Designing a minibinder against LptC

The target is the lipopolysaccharide export system protein LptC, possibly just one domain of it. Its site centres on a pair of strands rich in aromatic residues and arginines, with loops and helices nearby. All structures and binding effects here are model predictions, and experiments could disagree with them.

Target sequence: MNRYIKWLVALAIGYALWSYWAAPHSGIQDSTDYQVVDGVHHSDQFMMTNLAPYAGEFRVLSKENYNLGREAELSPVDFALGWDRMADPAVYKQLSIRQSNRWYYWRYENAPPIPVNEISSQSANTHLIPATKAIAKQLAQIDQDNLIYLKGQLVEVKAQDGWTWRSSLSREDTGNGACELMLVEEVRVISKS

Starting binder sequence: VLWRSGNENFKSPIEYLEHLLAFLEDELEYLREDPDSSEEDIEQTEEEIEIVIELLEEEIAKQ

Structure prediction before any mutation:
């Protein structure tokens, strides 16, 4: 018994030393740092199942913070993201872009800067779930007009009471509902503008 | 030109119009509170709200 306890203590010390050397000490004690078992992410309140890998370079067209309710506990921020022609400031800055209630909206004045179907197919509203507190801090510092790299997983979230929140898997997937719901495992700012 | 939602995967016309209406009502409140807003922007937003309400009532009536 005492020998077994000594080994457990030694492993804990070894982990602490590794953590001190290997990683910044941000967010490690928080319940928002999800654990991964067999591709499933866990916290005390939620289980997240990976649906598809998701990665890319995106223009942040608009940013909206959320701070109330269960969705905000998972996803404190949405980005309206643009790619391809919608990542070009000469294009997206000709649009008015807003976010509200987990959706995004756009308007042009006279003529669309590119065909309307390209605006729709090269932009999306994404609900961002930070995998760690460190990622949450990075996302909070990202602003409109930034060009960023995101990497992670599109997920389905389940709570113990049967509540679910599921990502769209395709921009062309009609009738399946909402925006992308992304567990963000890596984020980088490529350029501020 | 009128506002559009970029969400293409809505479940029904009613869901789309309800979200759009809520957005326009929030936008109108913002414009009325912002001293830099033009009267034209306020009036245009009010007109868009009226159009969306009429469309929403028509869609509900189809139920």
């Amino acid at each position: 018994m005492n020998r077994y306890i000594k080994w457990l203590v030694a492993l804990a010390i070894g982990y602490a030393l590794w953590s001190y050397w290997a990683a910044p000490h941000s967010g490690i004690q928080d319940s928002t740092d999800y654990q991964v078992v067999d591709g499933v992410h866990h916290s005390d309140q939620f289980m997240m199942t990976n649906l598809a890998p998701y990665a890319g370079e995106f223009r942040v067209l608009s940013k909206e913070n959320y701070n109330l309710g269960r969705e905000a506990e998972l996803s404190p921020v949405d980005f309206a993201l643009g790619w391809d022609r919608m990542a070009d400031p000469a294009v997206y800055k000709q649009l008015s872009i807003r976010q509200s209630n987990r959706w995004y909206y756009w308007r042009y004045e006279n003529a669309p800067p590119i065909p309307v179907n390209e605006i729709s197919s090269q932009s999306a509203n994404t609900h961002l779930i930070p995998a760690t507190k460190a990622i949450a801090k990075q996302l909070a510092q990202i602003d409109q007009d930034n060009l960023i790299y995101l990497k992670g997983q599109l997920v389905e979230v389940k709570a113990q009471d049967g509540w679910t929140w599921r990502s769209s898997l395709s921009r062309e997937d009609t009738g399946n509902g909402a925006c992308e719901l992304m567990l963000v495992e890596e984020v980088r700012v490529i350029s501020k503008s | 030109v009128l506002w559009r939602s970029g969400n293409e995967n809505f479940k029904s016309p009613i869901e789309y119009l309800e979200h759009l209406l809520a957005f326009l009502e929030d936008e109108l409140e913002y414009l009325r509170e912002d001293p830099d807003s033009s009267e034209e922007d306020i009036e245009q937003t009010e007109e868009e709200i009226e159009i969306v309400i009429e469309l929403l009532e028509e869609e509900i009536a189809k139920q």

The 63-residue binder has an N-terminal loop followed by two helices. Each round changes the parent, meaning the best binder so far, and is compared with it.

Round 1. The binder gets leucine in place of Val1, arginine in place of Glu8 and tyrosine in place of Phe23. On the target, Val1 rests against Tyr108 and Glu109, Glu8 hydrogen-bonds to Ser120, and Phe23 lies on Arg98 and Tyr105. Predicted affinity falls sharply. No reliable pose emerges, and the three effects cannot be separated.

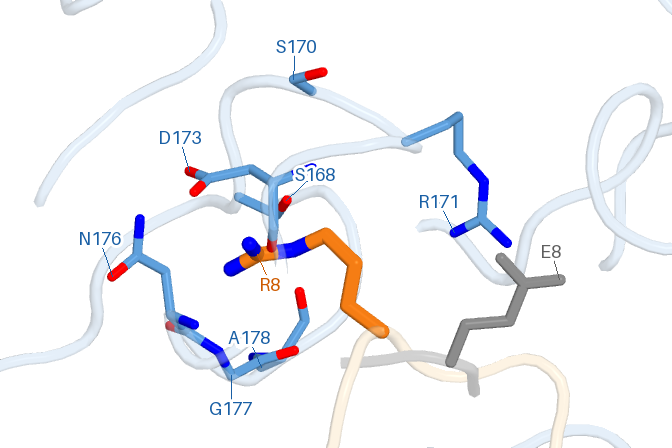
Arginine in place of Glu8, overlaid on the parent's pose near the target's Ser168, Arg171 and Gly177, with the old side chain gray, the new one orange and target residues blue. Only one of the repeated predictions is pictured each time, with dashes for its possible hydrogen bonds; a bond that most other predictions lack is treated as absent in the text.

Round 2. This variant has isoleucine in place of Leu2, histidine in place of Asn7 and tyrosine in place of Asn9. Leu2 grazes the target's Trp106 and Arg107, Asn7 sits against its Trp103, and Asn9 makes a backbone hydrogen bond with its Gly177. The result is a steep fall in predicted affinity, with no trustworthy pose. Two new rings may crowd the binder's loop.

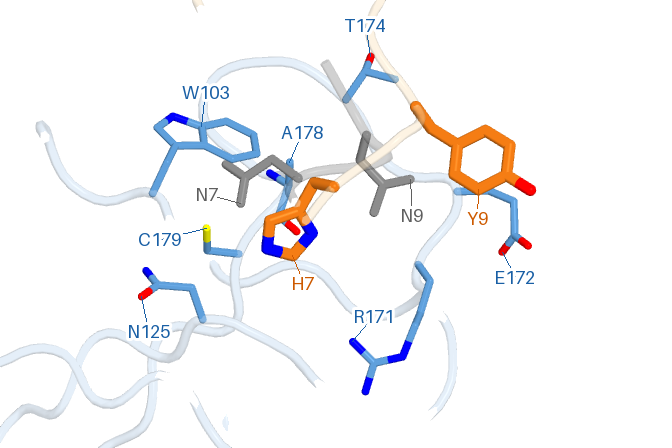
Tyrosine in place of Asn9 and histidine in place of Asn7, with the target's Trp103, Arg171 and Ala178.

Round 3. Next come glutamine in place of Gly6, tryptophan in place of Phe23 and aspartate in place of Glu27. Gly6's backbone hydrogen-bonds to the target's Tyr104 and Arg171, while Phe23 and Glu27 both meet its Arg98, the latter through a salt bridge. Predicted affinity falls a long way, and the binder cannot be placed with confidence. Added bulk or the shorter acid could be responsible.

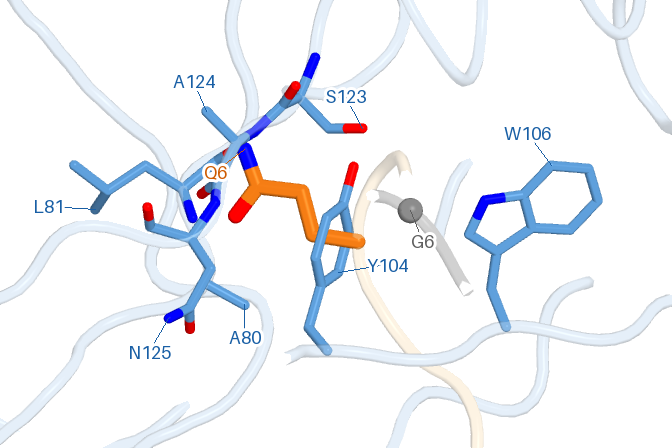
Glutamine in place of Gly6, overlaid on the parent's pose near the target's Tyr104, Trp106 and Ser123.

Round 4. The only change is aspartate in place of Asn7, which leans on the target's Trp103. Predicted affinity falls heavily, leaving no dependable pose. These side chains are nearly the same shape, so the likely problem is a negative charge where a neutral amide meets the indole ring.

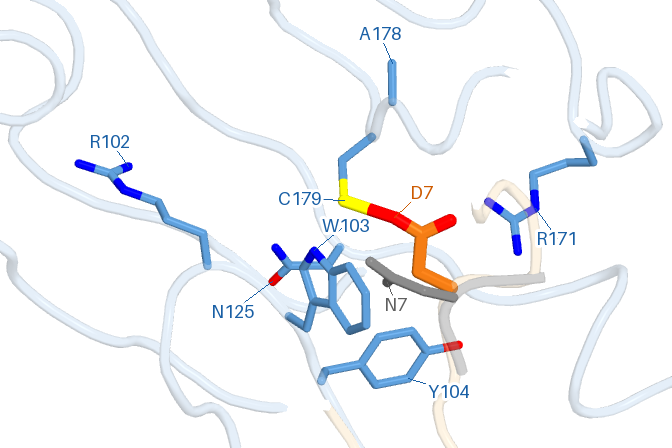
Aspartate in place of Asn7, with the target's Arg102, Trp103 and Arg171.

Round 5. Here the binder has alanine in place of Gly6, glycine in place of Asn9 and serine in place of Asp26. The old residues bond to the target's Tyr104 and Arg171, bond to its Gly177, and brush its Ser100, respectively. Predicted affinity falls, and the pose shifts. Ala6 only skims the target's Tyr104 and Trp106, Gly9 and Ser26 make no lasting contact, and the binder's Glu15 leaves the target's Trp103. The lost backbone bonds are a plausible cause.

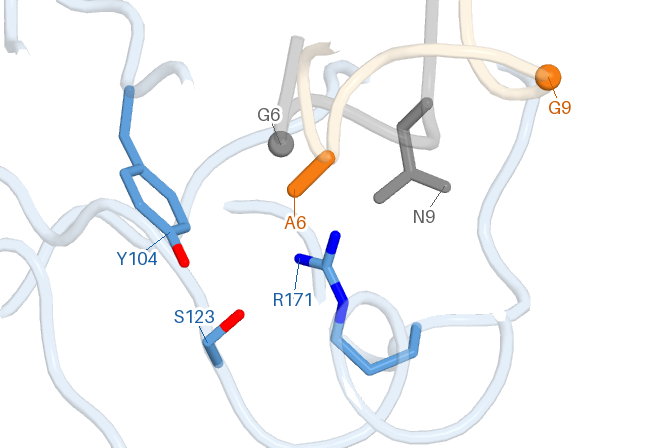
Glycine in place of Asn9 and alanine in place of Gly6, with the parent overlaid on the new pose near the target's Tyr104, Ser123 and Arg171.

Round 6. Valine goes in place of Trp3, whose ring spreads over the target's Ser96, Arg98, Tyr105, Trp106 and Arg107. The fall in predicted affinity is large, and no convincing pose remains. Valine probably cannot cover this surface, where a broad ring can lie against both aromatics and arginines.

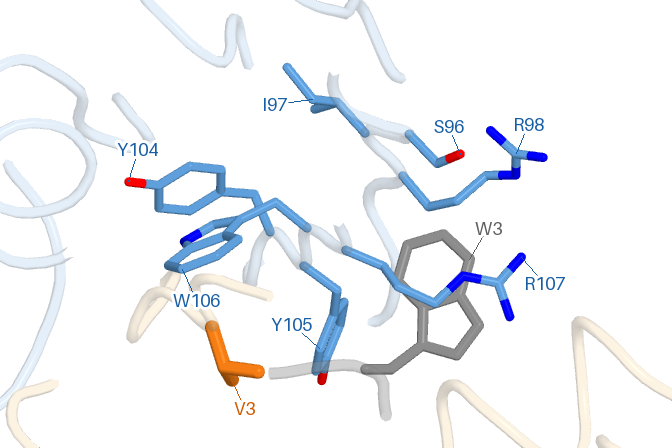
Valine in place of Trp3, overlaid on the parent's pose by the target's Arg98, Tyr105 and Arg107.

Round 7. The changes are valine in place of Leu2, glutamate in place of Leu20 and aspartate in place of Glu27. Leu2 lightly touches the target's Trp106 and Arg107, Leu20 presses on its Tyr105, and Glu27 pairs with its Arg98. Predicted affinity falls steeply, with the pose unresolved. Putting a charge into a hydrophobic contact at position 20 is one suspect.

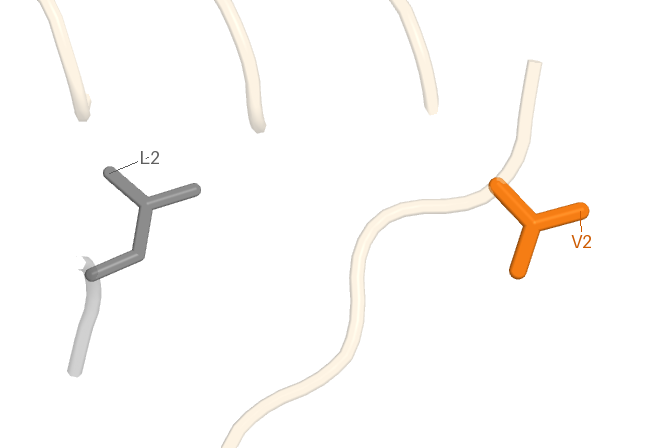
Valine in place of Leu2, overlaid on the parent's pose, with no target residue near enough to draw.

Round 8. This round puts glutamate in place of Gly6, methionine in place of Glu8 and tyrosine in place of Asp26. Gly6 bonds to the target's Tyr104 and Arg171, Glu8 bonds to its Ser120, and Asp26 grazes its Ser100. Predicted affinity falls far below the parent's, without a credible pose. All three replacements of Gly6 accompany losses, suggesting little room there, though none is tested alone.

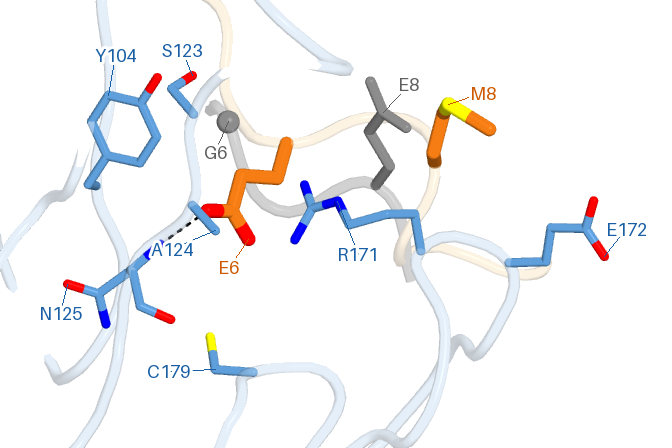
Glutamate in place of Gly6 and methionine in place of Glu8, with the target's Tyr104, Ser123 and Arg171.

Round 9. The binder takes glutamate in place of Asn9, tyrosine in place of Phe23 and methionine in place of Glu48. Asn9 contacts the target's Gly177, Phe23 covers its Arg98 and Tyr105, and Glu48 has no stable contact. A sharp fall in predicted affinity follows, and the placement is uncertain. Tyr23 also appears in round 1, so its hydroxyl may fit poorly, but other changes cloud both results.

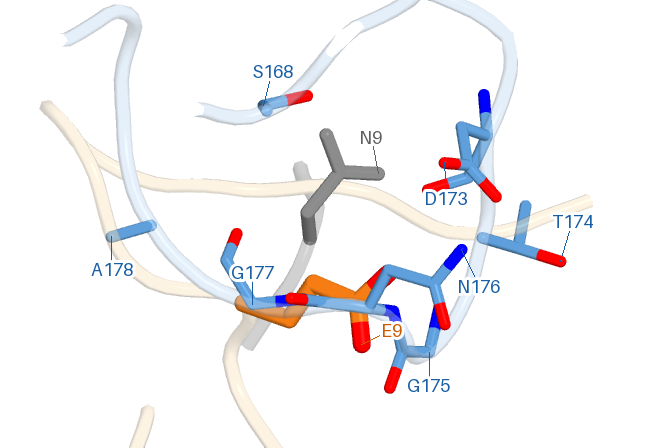
Glutamate in place of Asn9, overlaid on the parent's pose near the target's Asp173, Asn176 and Gly177.

Round 10. Now there is isoleucine in place of Asn7, arginine in place of Glu27 and asparagine in place of Gln44. These positions lie against the target's Trp103, pair with its Arg98 and brush its Arg107, respectively. Predicted affinity falls greatly, and no firm pose is found. Arg27 could turn a salt bridge into repulsion, though losing Asn7 may be enough by itself.

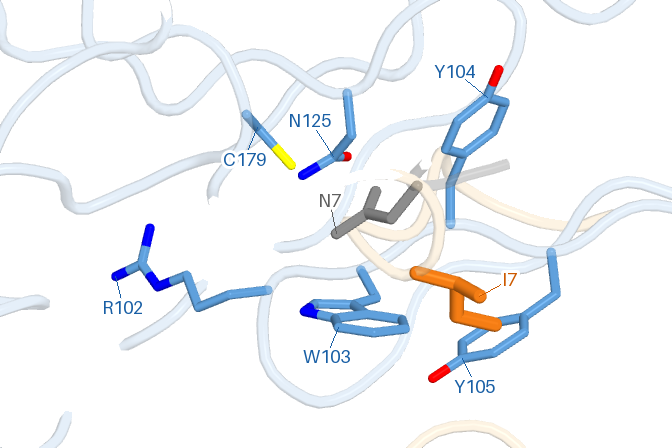
Isoleucine in place of Asn7, overlaid on the parent's pose by the target's Arg102, Trp103 and Tyr104.

Round 11. The single change is phenylalanine in place of Trp3, the residue spanning the target's Ser96, Arg98 and Tyr105 through Arg107. Predicted affinity falls sharply, again without a reliable pose. Together with the valine result, this suggests that the patch needs the full indole, and that being aromatic is not enough.

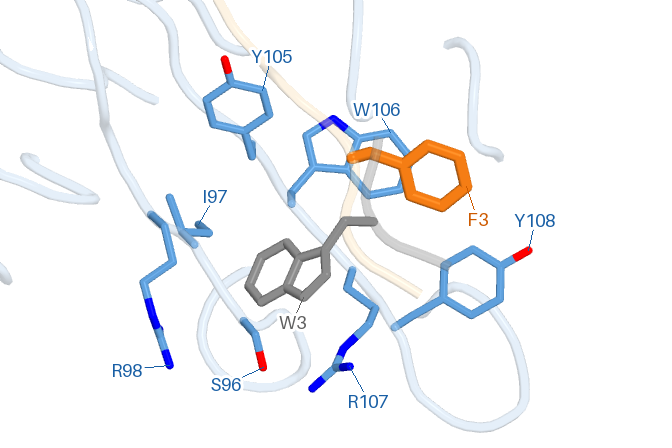
Phenylalanine in place of Trp3, overlaid on the parent's pose by the target's Arg98, Tyr105 and Arg107.

Round 12. This variant carries lysine in place of Glu8, aspartate in place of Asn9 and arginine in place of Tyr30. Glu8 bonds to the target's Ser120, Asn9 bonds to its Gly177, and Tyr30 has no regular contact. Predicted affinity rises, and all three changes enter the parent. Lys8 hydrogen-bonds to the backbone of the target's Ser120, and Asp9 rests on its Ala178. Arg30 sits near the target's Arg98, a like-charge pairing that does not explain a gain. The lysine's amine may suit a backbone carbonyl, but no change is isolated, and round 1's arginine cautions against crediting charge alone.

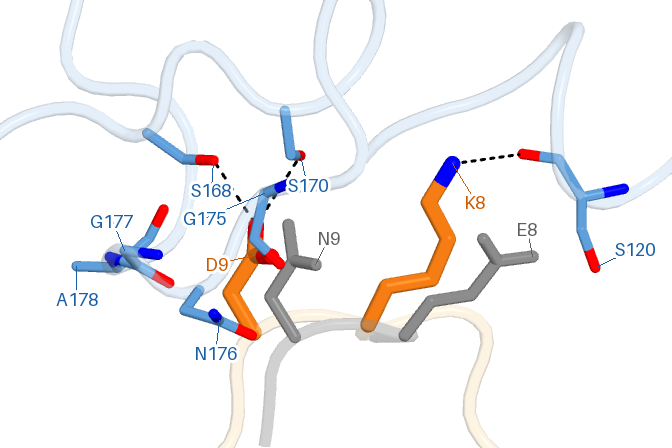
Aspartate in place of Asn9 and lysine in place of Glu8, with the target's Ser120, Gly177 and Ala178.

Round 13. Isoleucine goes in place of Arg4, which lies against the target's Trp106 and shares a backbone hydrogen bond with it. Predicted affinity rises, so the change is kept. Ile4 makes the same contacts, which leaves the gain unexplained by them. Possibly a branched hydrophobic residue favors the extended backbone and suits the tryptophan's face.

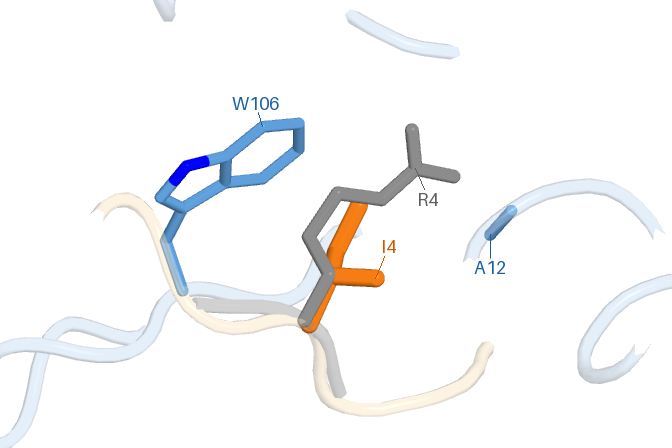
Isoleucine in place of Arg4, with the parent overlaid on the new pose beside the target's Ala12 and Trp106.

Round 14. The change is alanine in place of Ser5, which nestles against the target's Trp103 and Tyr105 and hydrogen-bonds to the backbone of its Tyr104. Predicted affinity holds about level, and the parent stays. Ala5 loses the hydrogen bond but keeps both ring contacts, so the hydroxyl seems dispensable.

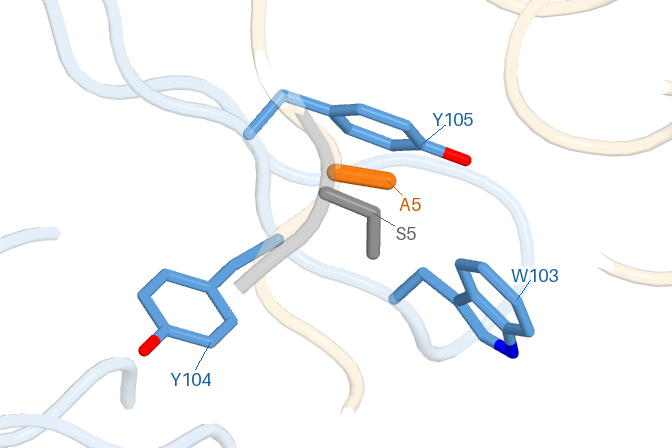
Alanine in place of Ser5, with the target's Trp103, Tyr104 and Tyr105.

Round 15. Alanine in place of Ser5 is combined with glutamate in place of Gln44 and lysine in place of Ile53. Ser5 contacts the target's Trp103, Tyr104 and Tyr105, while the other two have no persistent contact in this parent. Predicted affinity rises, and all three changes are kept. Ala5 stays on the two rings, Glu44 grazes the target's Arg107, and Lys53 makes no steady contact. The pose shifts, so that the binder's Asp41 gains a salt bridge with the target's Arg107 and the binder's Asp9 loses a hydrogen bond to the target's Ser168. Since Ala5 alone is neutral, the gain probably involves the second helix, perhaps through extra negative charge near that arginine.

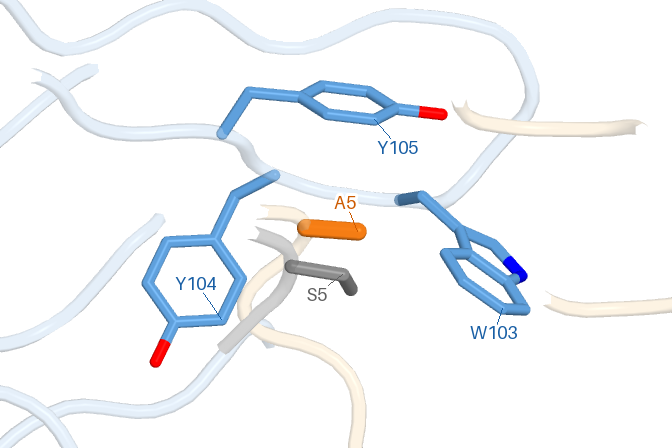
Alanine in place of Ser5, shown beside the target's Trp103, Tyr104 and Tyr105.

The best design overall is the one from round 15, which combines the changes of rounds 12, 13 and 15. Its predicted affinity is far above the starting binder's, and its interface is modelled with confidence.

Final binder sequence: VLWIAGNKDFKSPIEYLEHLLAFLEDELERLREDPDSSEEDIEETEEEIEIVKELLEEEIAKQ

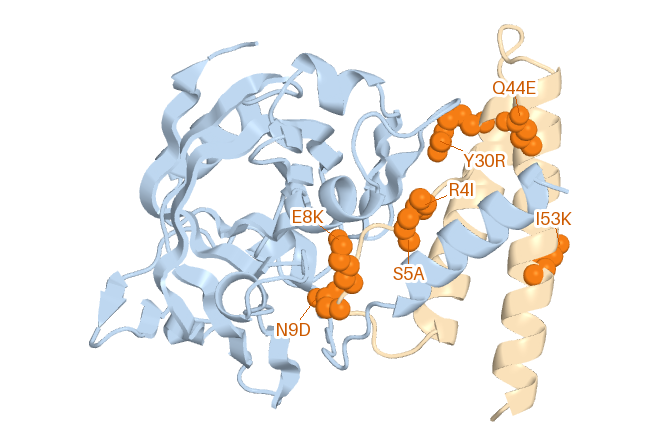
The whole final complex, with the target pale blue, the binder pale orange and the side chains that differ from the start as orange spheres.

Against this target, the predictions favor a binder loop that runs along the target's Trp103 to Arg107, held by backbone hydrogen bonds from binder positions 4 and 6. That loop does best with tryptophan at 3, isoleucine rather than arginine at 4, serine or alanine at 5, and neutral asparagine at 7. Glycine at 6 and lysine at 8 are also favored, though those positions are only changed alongside others.

In the final model, the binder's Phe10, Tyr16 and His19 gather on the target's Trp103, and its Leu20 and Phe23 cover the target's Tyr105. The second helix offers an acid, Asp41, to the target's Arg107, and hydrophobic Ile51 and Leu55 to the target's Trp7 and Leu11. The clearest things to avoid in the binder are shrinking Trp3 and making position 7 acidic. With less certainty, the predictions also disfavor a side chain at 6, a charge at 20 and larger rings at 23.